The target is an ABM domain-containing protein from Mucilaginibacter.

Target sequence: MTLYEFEALNLNEKADAVWRGAFLADREEDGRRIQLYSLPGCYVEVFYDTEANKIVEFRAFSNTQRLAPYLAQINFI

Starting antibody Fv, with VH and VL each numbered sequentially: VH: QVQLQESGPGLVKPSQTLSLTCSFSGFSLSTGDQAVGWIRQPSGKGLEWLAHISYDDKTYYNPSLKSRLTISKDTSKNQVSLKITSVTAADTAVYFCAHNRVAFTFFDYWGQGTLVTVSS VL: DIQMTQSTSSLSASVGDRVTITCRASQSIDGYLNWYQQKPGKAVKLLILYTSLLQSGVPSRFSGSGSGTDYTLTISSLQQEDFATYFCQQSKGSSWTFGQGTKLEIK

Structure prediction before any mutation:
């Protein structure tokens, strides 16, 4: 699934695509959990509100420089 | 293959603490986005979510029961435990543990369940 | 808490029938609705996630639809193995709640 194809999905379809993807790493930003997934052809950050217990936002990218915050976790897997 | 199995006391007296253990295989609670939750079903009634615990030690509780619930994990044993304090007859139910991935808010694999009866 | 209501507790049908099971939320849940199947002596099985998306290995005769407060599970041609109890579950709120179940029985 290309970045373009992912961005065209509705919210539920995005969630299903990420559910079928591979978890790579996580980070925290401003009290939010951000979980990184690998899909065929792109990466997706899932912004998760731990207090509301739900997905807030999906941020897809294909530029591997945006993996930088996660590299320590990926290299140890 | 993801597998989960519940174990519990079968019978608990009122006012005592109910302790349950979930033993699982096919995933680890030390890494990834993994979580284990507890759901119960009183006889002839629907399902009630109780709690879950994730790989990063975050805990989530049903607000209506939170004061009586404690969930914990032992990642080296692949086990998750649930305690329910001050039990009454209303806590009589089949108790299930189930696999969840954090943020996805549904349970894709369940154990067979274990019956707990609260009776004097 | 968001309450989930399955107004029909028991439904009788024959093999080959088209069956619809309904679930209503006390407030809008924006498609955060899952369906589960429960058979005696077997583990509960996830069927449908996010209103309409089939879990892997679930037969295509199962489908889900709905929006807002009103959701349905449909079995297009009932098979012998489909006689079970079906539960809906919402995950819009921080407290996940289930409907009370609809038991599908042989007519």

Every structure and outcome described here comes from computational prediction, and none from measurement.

The first design, VL K92D in CDR-L3, ranks level with the start. VL K92 sits close to the like-charged target K54, and aspartate turns that pairing into a salt bridge. The chemistry looks better, but a charge pair may be worth little if water screens it. The starting Fv remains the current lead.

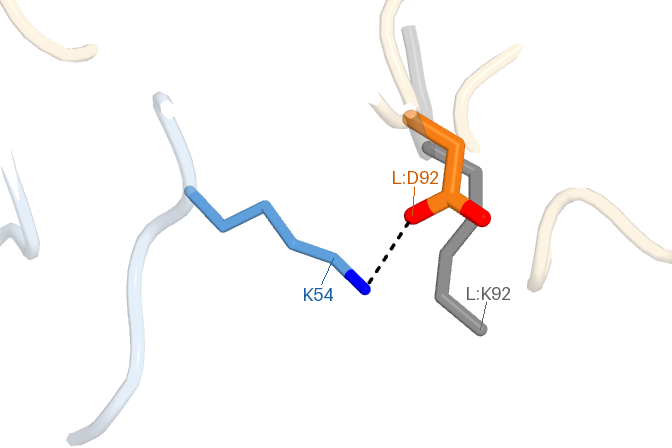
VL K92D beside target K54, with the old side chain in gray, the new one in orange and the target residue in blue. Throughout, dashed lines are the polar contacts of just the one model drawn; a bond that most other predictions lack is treated as absent in the text.

VH V102M, in CDR-H3, is predicted to be harmless. Valine lies against target Q35 and Y48, with a backbone hydrogen bond to Q35. The longer methionine keeps Y48 but exchanges Q35 for target R33, while VH Y55 picks up a bond to Q35. It looks like an even trade, and valine stays.

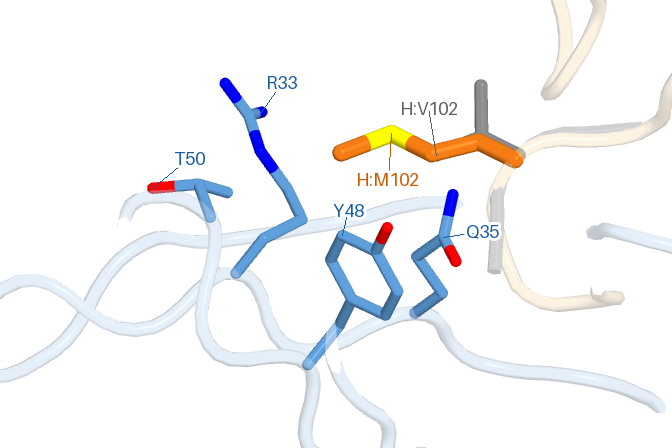
VH V102M with target R33, Q35, Y48 and T50.

In CDR-H1, VH G32I ranks far lower than the current lead. Glycine only grazes target F23, and the isoleucine design yields no reliable binding geometry, so there are no new contacts to read. The loop may lack room for a branched side chain, or need a backbone conformation that favors glycine.

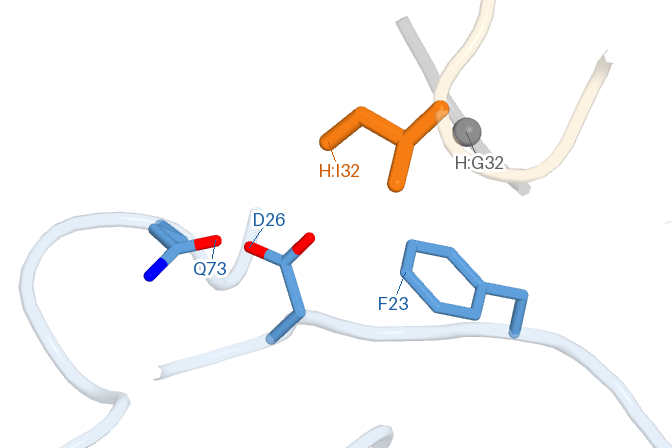
The site of VH G32I, with target F23, D26 and Q73.

The CDR-H3 edit VH T105V leaves the ranking essentially unchanged. Threonine and the similarly shaped valine both just brush target N53, which suggests the hydroxyl does little here. Elsewhere, VH A103 reaches target I55 and some contacts with target Q35 and N12 drop away.

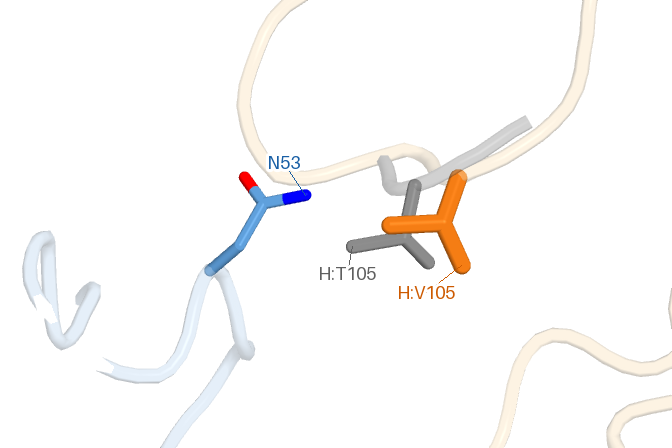
VH T105V next to target N53.

VL W96Y in CDR-L3 also performs on a par with the current lead in silico. Tryptophan rests against target N53, whereas tyrosine hydrogen-bonds to it. New contacts appear at target T50, I55 and A15, but the backbone bonds from VH V102 to target Q35 and from VL Y50 to target N12 disappear, perhaps cancelling any benefit.

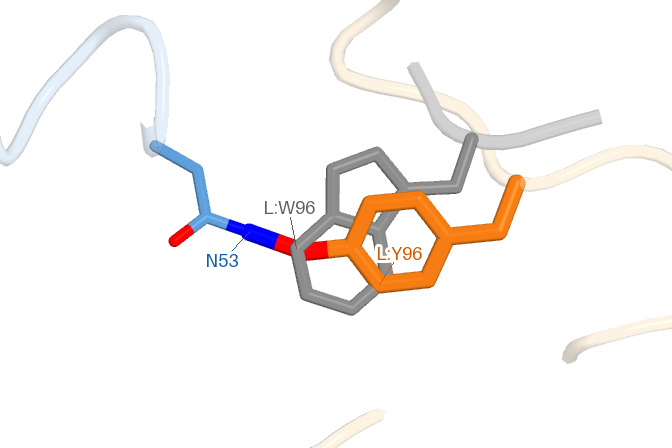
VL W96Y and target N53.

Back in CDR-H3, VH A103V ranks neither higher nor lower. Alanine touches target Y48, and valine extends across target Q35, V46, Y48 and I55. This largely hydrophobic strand surface should suit it, but the neighboring VH V102 loses both its packing and its backbone bond to Q35. The added burial may come at that neighbor's expense.

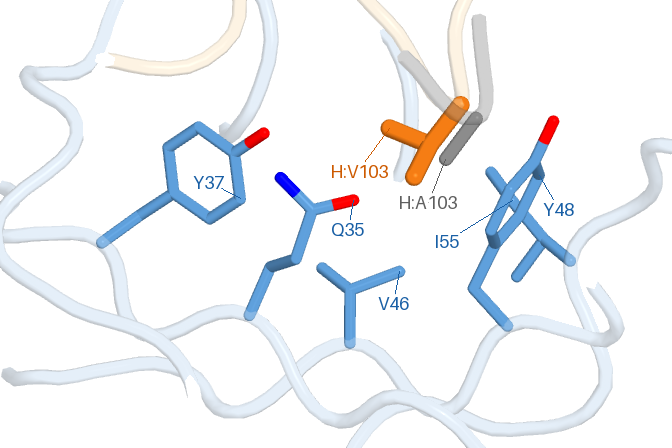
VH A103V among target Q35, Y37, V46, Y48 and I55.

VL S94G, in CDR-L3, is predicted to be harmless. Serine's contact with target A52 gives way to a glycine backbone hydrogen bond to target N53, and VL Y32 now meets target L11. The side chain seems dispensable, though removing it brings no advantage. None of the edits so far is carried forward.

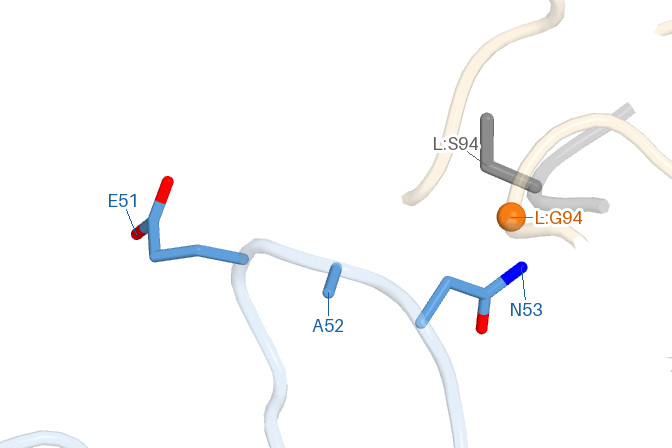
VL S94G with target E51, A52 and N53.

VH K58R in CDR-H2 outperforms the start in silico and becomes the current lead. Lysine hardly reaches target R33, while arginine settles against target T50, although it also brings a positive charge near R33. The broad guanidinium group may offer a better packing surface, enough to outweigh that repulsion. Elsewhere, VL K92 no longer crowds target K54 and VL Y50 loses its bond to target N12, but both changes also occur in neutral designs.

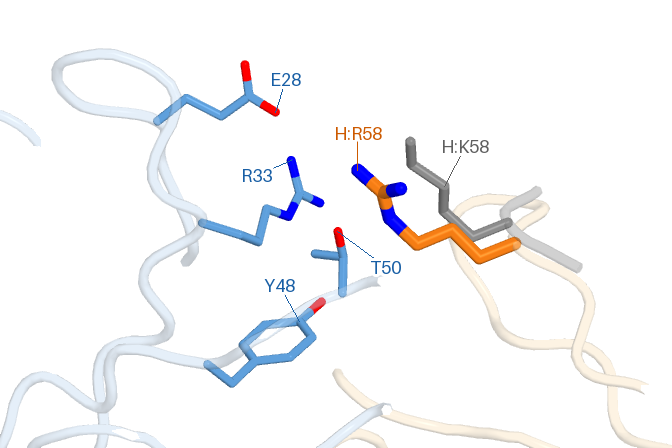
VH K58R with target E28, R33, Y48 and T50.

On that background, the CDR-H3 edit VH A103P is predicted to be helpful and joins the current lead. Alanine here touches target Y48 and makes a backbone bond to target N53. Proline gives up that bond but contacts both Y48 and target I55. Around it, VH V102 adds a backbone bond to target Y37, VH F104 reaches target A15, and VL L49 meets target D16. Valine also reaches I55, without benefit, so the likelier explanation is that proline's ring holds the loop in a shape that supports the VH V102 backbone bonds.

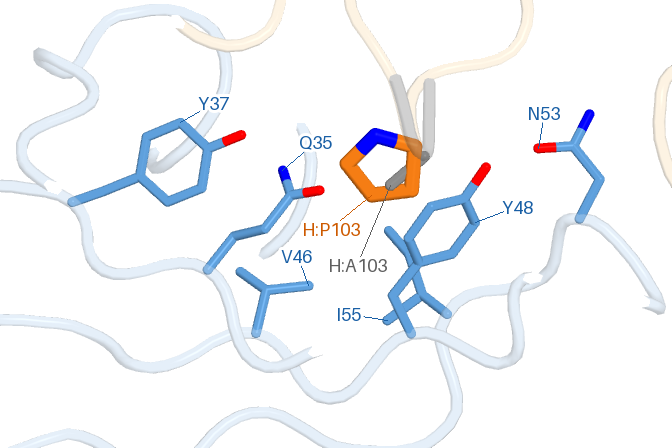
VH A103P among target Q35, Y37, V46, Y48, N53 and I55.

With VL L53I in CDR-L2, the design ranks about the same as the current lead. Leucine and isoleucine both lie against target D16, and nothing else shifts. Moving the branch point still leaves a hydrocarbon facing a carboxylate, and the edit is not kept.

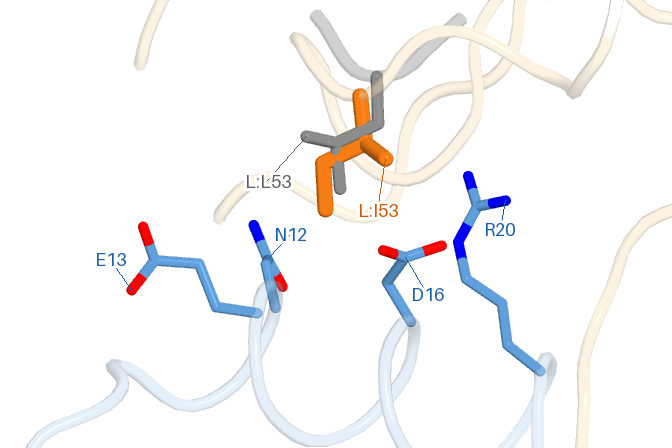
VL L53I with target N12, E13, D16 and R20.

VH D33L, in CDR-H1, is predicted to be very harmful. Aspartate fits against target F23 and Y37 and hydrogen-bonds to Y37. Leucine keeps F23 and touches target Q35, but its side chain cannot make that bond. VH V102 also loses its backbone bonds to Q35 and Y37, and VH D56 its packing against target R33. The aspartate appears to support a polar network that extends beyond its own loop.

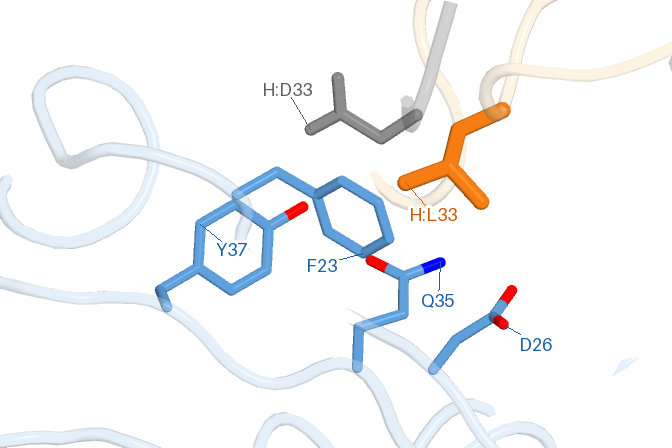
VH D33L with target F23, D26, Q35 and Y37.

VL G93W in CDR-L3 makes no appreciable difference to the ranking. Despite its bulk, tryptophan only skims target K54, just as glycine does. The ring probably finds room outside the interface, and glycine is retained.

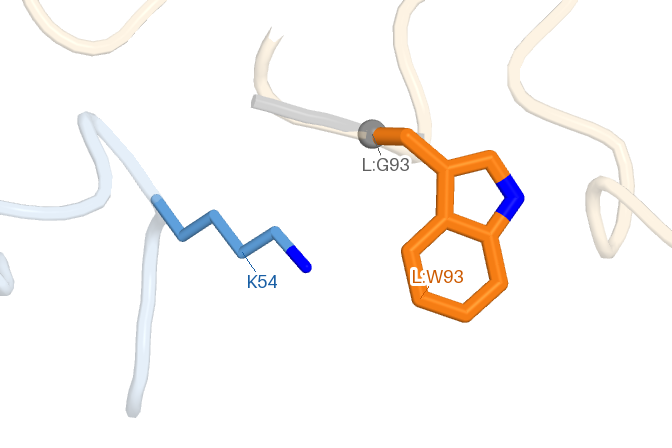
VL G93W beside target K54.

The CDR-H1 edit VH D33Y underperforms the current lead in silico, though less severely than leucine. Tyrosine keeps the contact with target F23 but loses aspartate's packing and hydrogen bond to target Y37. VH V102 and VH F104 also let go of Y37, and VL L49 leaves target D16. The bond from VH V102 to target Q35 survives, which may explain the smaller penalty. Both replacements point to aspartate's role in engaging Y37.

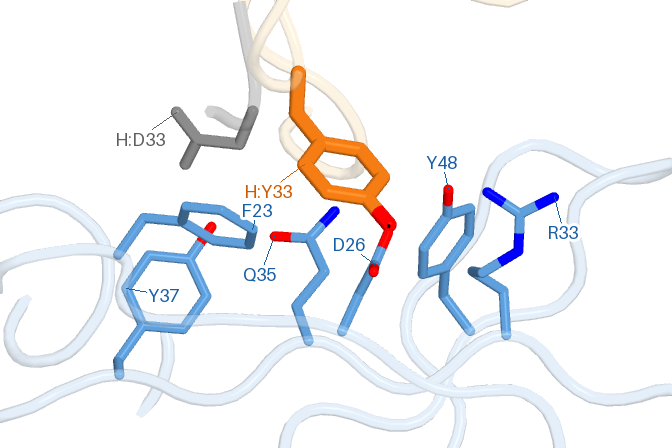
VH D33Y among target F23, D26, R33, Q35, Y37 and Y48.

In CDR-H2, VH R58F is predicted to be harmless. In the current lead, arginine both leans on target T50 and hydrogen-bonds to it. Phenylalanine keeps only the packing, and VL L49 loses touch with target D16. Taken with lysine's poorer showing, this suggests that a broad, flat group against T50 matters more than charge or the hydrogen bond. Arginine stays.

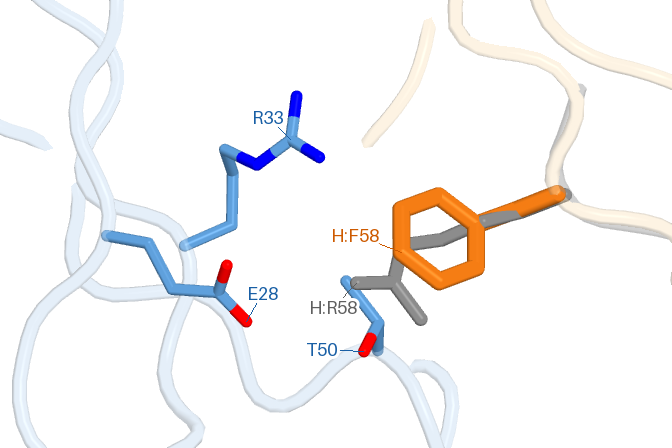
VH R58F with target E28, R33 and T50.

VL L53N, in CDR-L2, ranks higher than the current lead and is kept. Like leucine, asparagine sits against target D16. The backbone of VL G31 gains a hydrogen bond to target N12, while VH F104 loses its contact with target A15. An amide plausibly suits this polar helical surface better than leucine or isoleucine, although its direct contacts alone do not explain the gain.

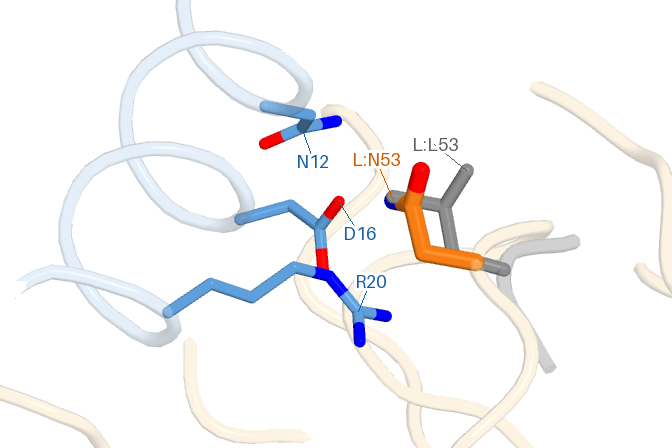
VL L53N with target N12, D16 and R20.

The best design overall thus combines VH K58R/A103P with VL L53N. It ranks far higher than the start, and its interface is predicted with confidence.

Final sequence: VH: QVQLQESGPGLVKPSQTLSLTCSFSGFSLSTGDQAVGWIRQPSGKGLEWLAHISYDDRTYYNPSLKSRLTISKDTSKNQVSLKITSVTAADTAVYFCAHNRVPFTFFDYWGQGTLVTVSS VL: DIQMTQSTSSLSASVGDRVTITCRASQSIDGYLNWYQQKPGKAVKLLILYTSNLQSGVPSRFSGSGSGTDYTLTISSLQQEDFATYFCQQSKGSSWTFGQGTKLEIK

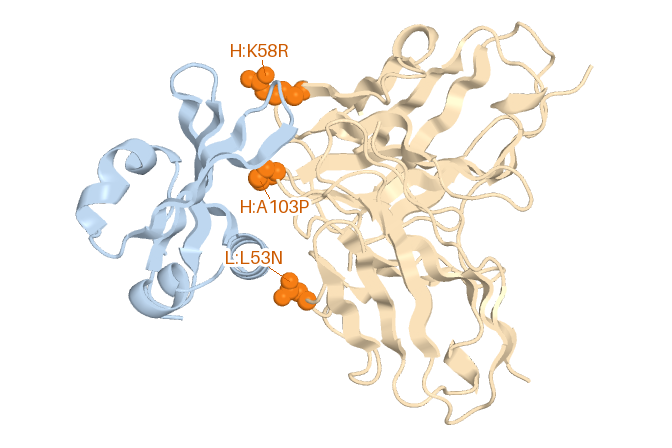
The whole final complex, with the target in pale blue, the binder in pale orange and the side chains changed by VH K58R/A103P and VL L53N as orange spheres.

The predictions favor a binder whose CDR-H3 spans the target's helix and strands. VH R101, F104, F106 and D108 gather around target W19, though no edit tests them. On the strands, the preferred arrangement is a compact, rigid VH P103 against target Y48 and I55, the VH V102 backbone bonded to target Q35 and Y37, and a short hydrogen-bond acceptor, VH D33, also engaging Y37.

Around that center, VH Y55 and D56 supply polar partners for target D26 and R33, and VH position 58 does best with a broad side chain against target T50. Phenylalanine serves about as well as arginine, even though arginine forms a salt bridge with target E28 in the final model. VL follows the helix at target N12, D16 and R20, making backbone hydrogen bonds and favoring polar asparagine at VL position 53.

The edits to avoid are bulk at VH G32 and hydrophobic or aromatic replacements for VH D33. The CDR-L3 edits tried are tolerated but bring no predicted gain, and neither does extra hydrophobic contact that costs a neighboring backbone hydrogen bond.